Designing a minibinder against TsaE

A loop phenylalanine offers its aromatic ring to a binder on the surface of TsaE, a tRNA threonylcarbamoyladenosine biosynthesis protein from Alphaproteobacteria. The site also includes a strand with accessible backbone and a stretch rich in charged residues.

The target sequence is: MTSEVYIRIKNLNETKILAQKFSKLLSIPFFICLCGDIGSGKTTFARFLINQFSKKKIKVLSPTFPIVQIYDLKNINIWHYDLYRIEKKNEFFNLDFDTAIGNCVIVEWPDIFLDYFPKNRIEISFQDEKNNIRDVKIKLLGTSQTIREKLWKKLDQK

The starting design, a helical minibinder of 84 residues, is: SREEELRRELLELAKENRELAARAAEELGDEEELRELKEEFREEFRRIVENVDPGRSIELLIRQARIQVRYLMSFIERRIEERR

Modelled complex:
Amino acid sequence: MTSEVYIRIKNLNETKILAQKFSKLLSIPFFICLCGDIGSGKTTFARFLINQFSKKKIKVLSPTFPIVQIYDLKNINIWHYDLYRIEKKNEFFNLDFDTAIGNCVIVEWPDIFLDYFPKNRIEISFQDEKNNIRDVKIKLLGTSQTIREKLWKKLDQK
Amino acid sequence: SREEELRRELLELAKENRELAARAAEELGDEEELRELKEEFREEFRRIVENVDPGRSIELLIRQARIQVRYLMSFIERRIEERR
Repeated sequence: MTSEVYIRIKNLNETKILAQKFSKLLSIPFFICLCGDIGSGKTTFARFLINQFSKKKIKVLSPTFPIVQIYDLKNINIWHYDLYRIEKKNEFFNLDFDTAIGNCVIVEWPDIFLDYFPKNRIEISFQDEKNNIRDVKIKLLGTSQTIREKLWKKLDQK
Repeated sequence: SREEELRRELLELAKENRELAARAAEELGDEEELRELKEEFREEFRRIVENVDPGRSIELLIRQARIQVRYLMSFIERRIEERR
């Protein structure tokens, strides 16, 4: 089952607020796919979200080159992937996703591998608009339907 | 000690990475993408050896490094196959 929520983000602070709202609503473990072009806000959102689970502010670098960065935070592990450079199925299958899904996962550039990910997941698509505004589409897949109403209320009413 | 064992494993992974990069340069030449990967791997290992940031243990960094080495190996194999 899938539901979609649409929101508009006008600046960096609104991206931070979105991540804060998500951190309060997410079930652990979670699986989040971040879609969108280069510079669309995917890594920025991931940075804000990961830091919501840390006692101290941590430096979250883009995992485009290292492929994955793993964080051991406040009673959870977050695996932050960037699949931009991954072209083949055998490369994908060597990334330890079968271990990662027992933990929390954030995946940037998931598009060609979506069929291999858990059915219970969240997909967030960032699309640049003019004037630094971003349109964000949030898809709740699988059993996430039970938080749908709560998510809409929080996302619509800031 | 456990820390000494983990640091030894990290150094072994760094050696494996350098050897793979050397074989890649021999097989593929000095391609821009290979050069970028070599520099990023070198910088990542340097950060690991010099600092362990809050929220990132040496054990997790080793797991991360193993994934990176496996990716580099797969990348090299793919690029060699594409040139045949």

Nothing here is measured experimentally; all structures and binding effects are computational predictions. Each design modifies the working design, meaning the best so far, which is initially the starting sequence.

What does Y71D, in the binder's third helix, do to binding?

Result: It is predicted to impair binding. Binder Tyr71 lies against target Ile67, Arg85 and Ile86 and hydrogen-bonds to the Arg85 backbone. Aspartate still touches target Ile67 and forms a salt bridge with Arg85, but binder Glu33 loses its own bridge to that arginine. Exchanging charge partners apparently cannot repay the loss of the ring.

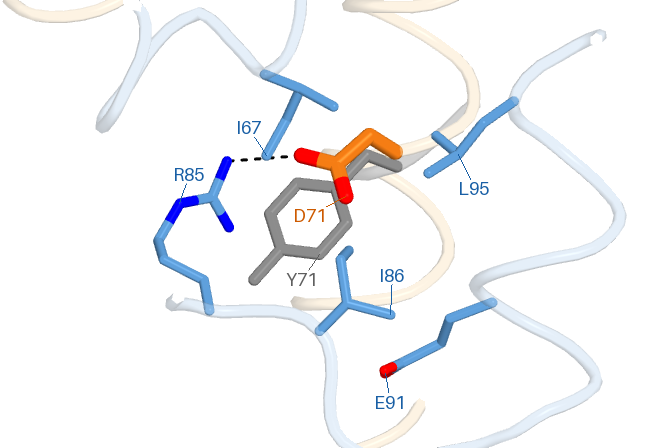
Binder mutation Y71D, with the old side chain gray, the new one orange, and target residues including Ile67, Arg85 and Ile86 blue. Each close-up shows one of several predicted models, with close polar atoms joined by dashes; the text counts only contacts that most of the models share.

How does I67F/R70N, in the same helix, fare?

Result: The pair is predicted to impair binding severely. Binder Ile67 nestles against target Val68, Leu95 and Asp96, while binder Arg70 pairs with Asp96 and hydrogen-bonds to the target backbone at Asn94. The mutant cannot be placed reliably, so crowding and lost charge are only possible explanations.

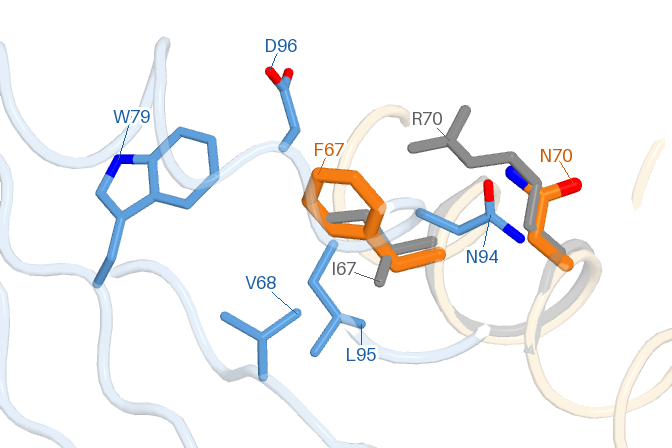
I67F/R70N near target Val68, Asn94, Leu95 and Asp96.

What follows from L34A, in the binder's second helix?

Result: A large improvement in binding is predicted, and this becomes the working design. Neither leucine nor alanine makes lasting contact with the target. Elsewhere, binder Phe41 gains packing against target Pro66, and binder Arg56 a hydrogen bond to target Gln69. The smaller side chain may act indirectly, letting the helices settle differently.

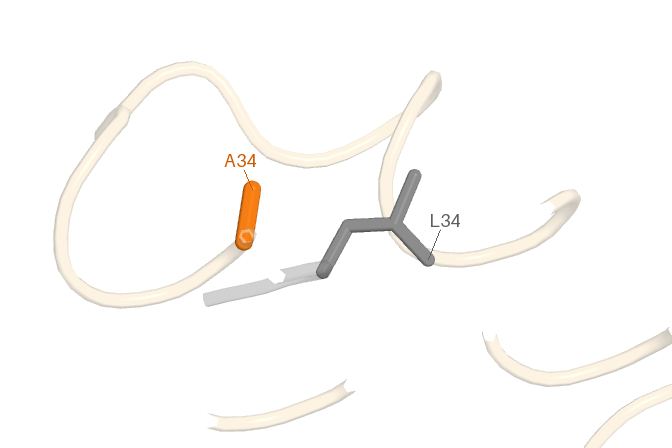
L34A, with the old binder overlaid on the new pose and no target residue near enough to draw.

What happens with E44N, further along that helix?

Result: Predicted binding is essentially unchanged, and the working design stands. Binder Glu44 only grazes target Gln69, and asparagine has no stable partner. New contacts elsewhere, including binder Glu36 against target Phe65, may be offset by binder Arg47 approaching the similarly charged target Lys59.

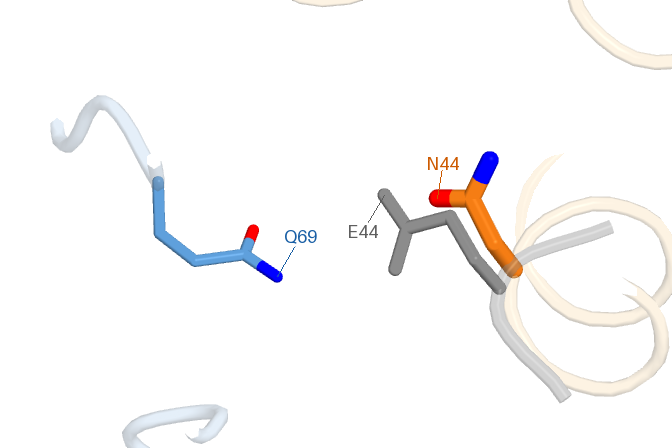
E44N beside target Gln69.

How does the third helix respond to R63N/R78K?

Result: These mutations are predicted to impair binding greatly. Binder Arg63 rests on target Trp79 and Thr99 and pairs with Asp96, while binder Arg78 bridges to target Glu87 and Glu91. No dependable bound arrangement emerges for the mutant. Long, positive side chains plausibly suit these acidic patches, although either mutation could be responsible.

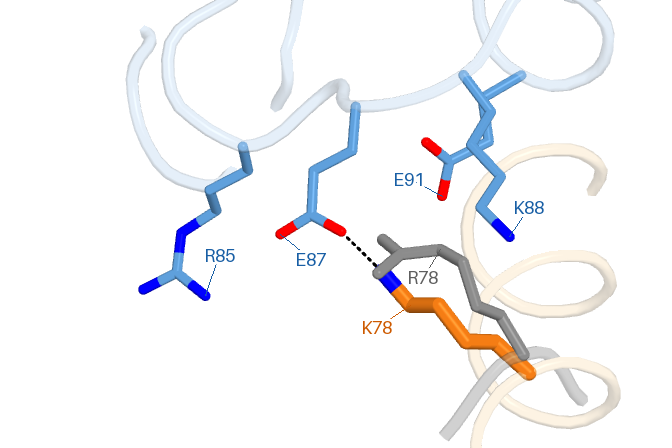
R78K with target Arg85, Glu87, Lys88 and Glu91.

What is the effect of Q64L, also in the third helix?

Result: Binding is predicted to be strongly impaired. Binder Gln64 lies along target Val68, Gln69 and Ile70 and hydrogen-bonds to the Ile70 backbone. Leucine retains some packing but cannot make that bond, and binder Gln68 also loses its bond to the target Val68 backbone. This strand seems to need a polar partner.

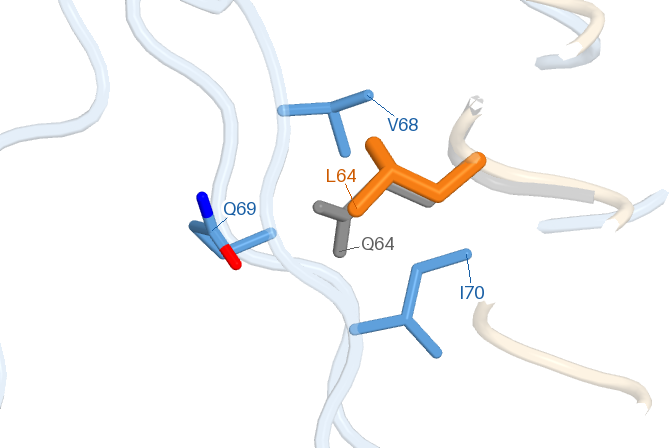
Q64L against target Val68, Gln69 and Ile70.

What about tyrosines in that helix, as in Q64Y/R78Y?

Result: The design is predicted to impair binding sharply. It gives up both the glutamine that bonds to target Ile70 and the arginine that pairs with target Glu87 and Glu91. Those losses are likely causes, but the mutant's placement is too uncertain to reveal what either tyrosine does.

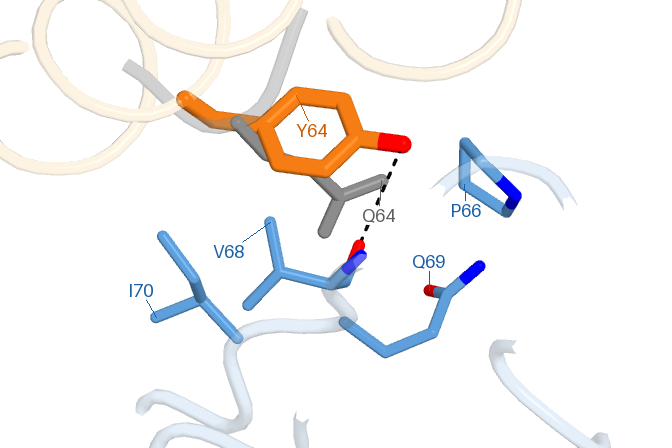
Q64Y near target Pro66, Val68, Gln69 and Ile70.

How does a positive charge at binder position 71, Y71R, perform?

Result: A large impairment of binding is predicted. In the working design, the tyrosine contacts target Ile67 and Ile86; with arginine, no trustworthy complex is obtained. Since both charges fare poorly here, these nonpolar target residues probably prefer an uncharged ring.

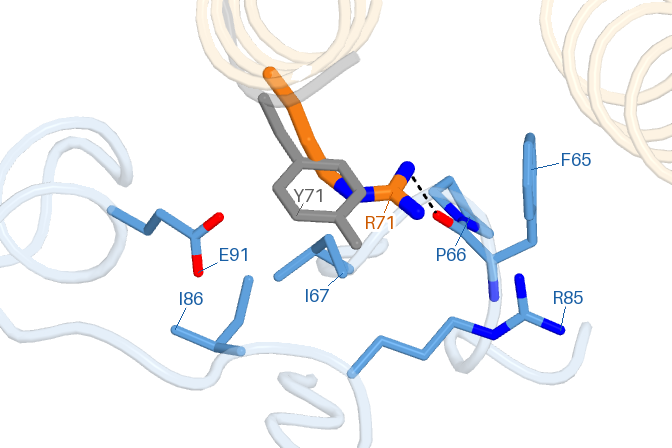
Y71R among target Ile67, Arg85, Ile86 and Glu91.

What does E40Q, in the second helix, change?

Result: Predicted binding stays about level, so the mutation is not kept. Glutamine leans on target Phe65 just as glutamate does, and binder Glu36 also comes to touch that ring. The packing at binder position 40 appears not to require a charge.

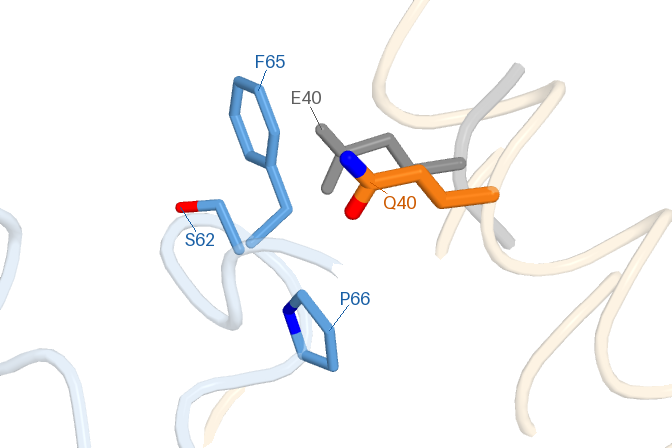
E40Q with target Ser62, Phe65 and Pro66.

How does E33R/R70Q, spanning the second and third helices, turn out?

Result: It is predicted to impair binding substantially. At binder position 33, a salt bridge to target Arg85 gives way to neighboring positive charges. Binder Gln70 touches target Asn94 but lacks arginine's backbone hydrogen bond there and its bridge to Asp96. Binder Arg56 also releases target Gln69. Both mutations spoil charge matching, and their shares cannot be separated.

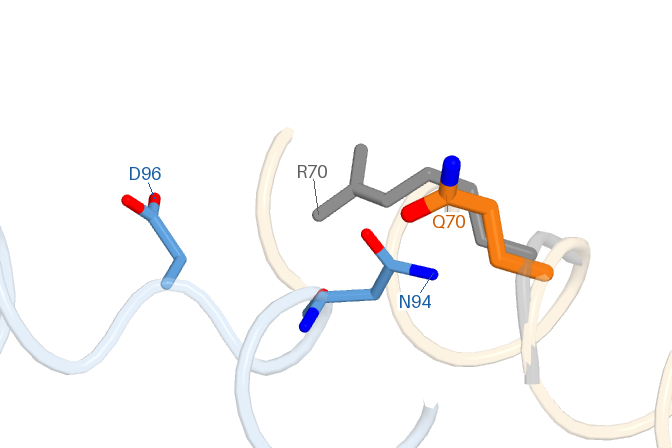
R70Q beside target Asn94 and Asp96.

What comes of F41L/R70K, in the same two helices?

Result: The combination is predicted to impair binding. Binder Phe41 covers target Phe65 and Pro66, whereas leucine makes no sustained contact. Binder Lys70 touches target Asn94 but, despite its charge, reproduces neither of arginine's polar bonds. Binder Ile67 also loses contact with target Trp79. Side-chain shape may matter here as well as chemical class.

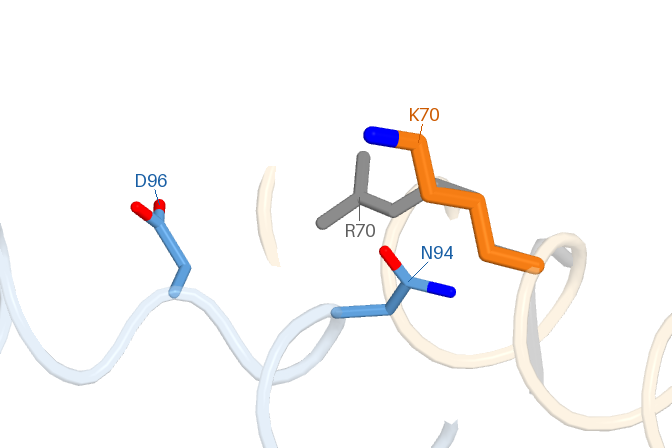
R70K beside target Asn94 and Asp96.

What happens when E33D shortens an acidic side chain in the second helix?

Result: Little change in binding is predicted, and the working design remains. Aspartate preserves the salt bridge to target Arg85, and both it and binder Glu36 touch target Phe65. Either acid appears able to serve.

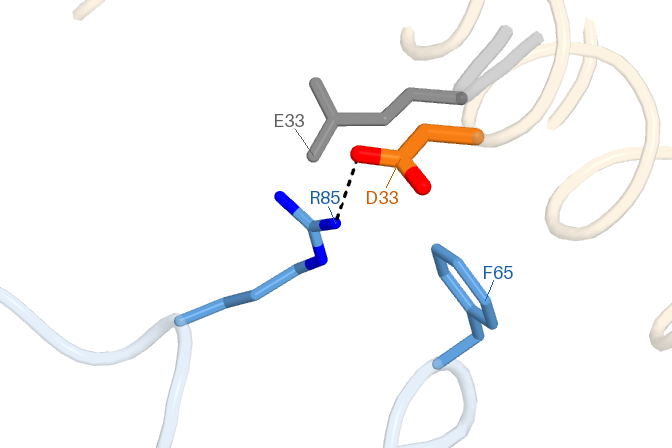
E33D with target Phe65 and Arg85.

How does P54E/S57G, at the end of the second helix and in the following loop, fare?

Result: It is predicted to improve binding, and both mutations join the working design. Binder Pro54 and Ser57 sit against target Ile58 and Asp72, respectively; their replacements merely brush target Lys56 and Asp72. Hydrogen bonds from binder Gly55 to target Asp72 and from binder Arg56 to target Gln69 disappear. These contacts do not explain the gain.

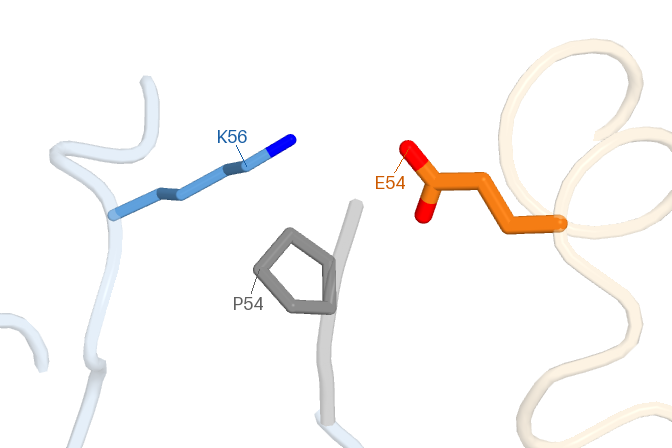
P54E near target Lys56, with the old binder overlaid on the new pose.

What does E3M/E44N, in the first and second helices, do?

Result: Binding is predicted to improve, and the pair is carried forward. Binder position 3 has no persistent target contact before or after. Binder Glu44, which now hydrogen-bonds to target Gln69, becomes an asparagine that skims Pro66 and Gln69, while binder Tyr71 gains packing against target Glu91. E44N alone is neutral in an earlier working design, but the background has changed, so neither mutation can take sole credit.

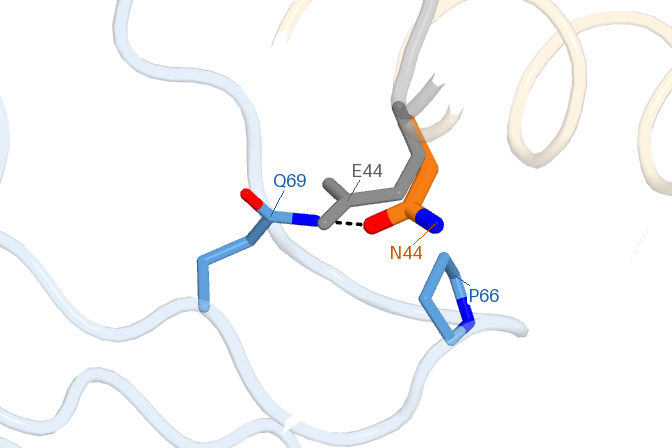
E44N near target Pro66 and Gln69.

What if L37F/F41I moves the aromatic ring one turn along the second helix?

Result: This is predicted to impair binding heavily. Binder Phe37 touches target Phe65 as leucine does, but binder Ile41 loses hold of Phe65 and Pro66. Binder Leu28, Glu40 and Tyr71 also lose some packing. Together with F41L/R70K, this suggests that the ring belongs at position 41, though neither design isolates it.

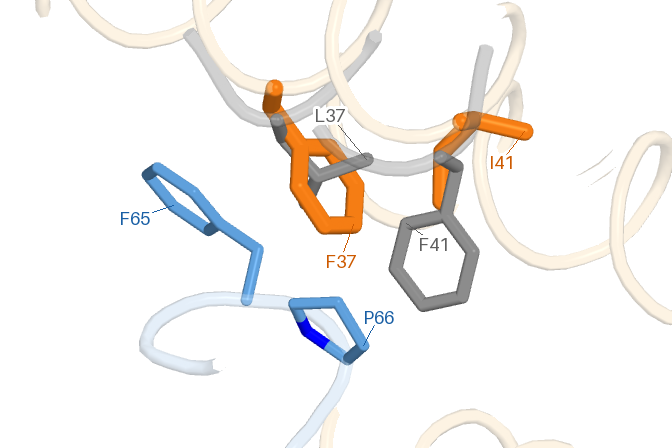
L37F/F41I with target Phe65 and Pro66.

How does the charge reversal D53K, late in the second helix, affect binding?

Result: The prediction is about the same, and the mutation is left out. Neither side chain engages the target consistently, which probably explains the indifference.

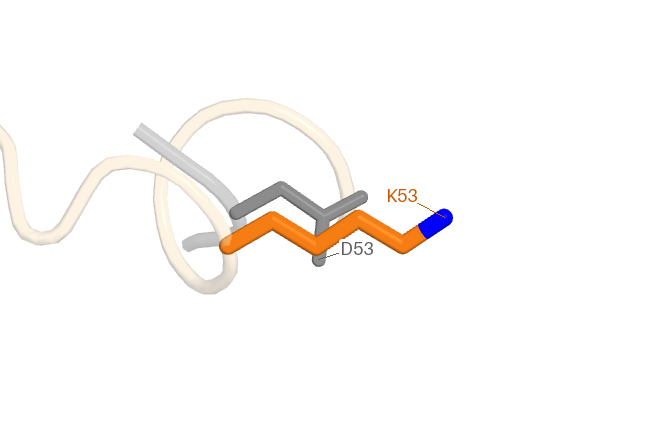
D53K, with no target residue near enough to draw.

What is the outcome of E40D/E43R, in the second helix?

Result: Binding is predicted to hold steady, leaving the working design in place. Binder Asp40 keeps glutamate's packing against target Phe65 and Pro66 and its hydrogen bond to the Phe65 backbone. Binder Arg43 settles against target Leu61, which glutamate only grazes. Binder Arg47 gains packing against target Gln69 while binder Leu28 leaves target Phe65, so the changes may cancel.

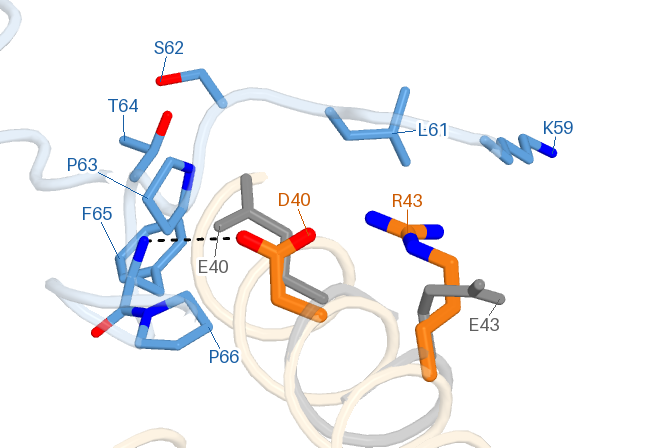
E40D/E43R near target Lys59, Leu61, Phe65 and Pro66.

The best design overall carries E3M/L34A/E44N/P54E/S57G. It is predicted to improve binding greatly over the start, and its interface is modelled with confidence.

Its sequence is: SRMEELRRELLELAKENRELAARAAEELGDEEEARELKEEFRENFRRIVENVDEGRGIELLIRQARIQVRYLMSFIERRIEERR

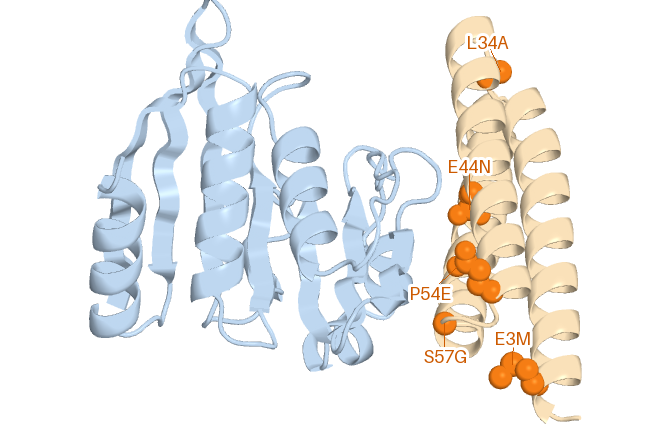
The final complex, with the target pale blue, the binder pale orange and side chains that differ from the start as orange spheres.

The predictions favor a binder whose third helix carries most of the interface. The clearest preferences are binder Gln64, whose amide bonds to the target strand, and binder Tyr71, whose ring meets target Ile67 and Ile86. Paired mutations suggest, less directly, keeping aliphatic binder Ile67 against target Val68 and Leu95, and binder arginines at 63, 70 and 78 facing target Asp96, Glu87 and Glu91.

On the second helix, the predictions appear to favor an aromatic residue at 41 against target Phe65 and Pro66 and an acid at 33 opposite target Arg85, while binder positions 40, 43 and 53 tolerate the changes tried. The predicted gains come from outside the central contacts, most clearly from a small residue at binder position 34. The changes to avoid are a charge at binder position 71, a nonpolar residue at 64, and combinations that remove the interface arginines or the ring at 41.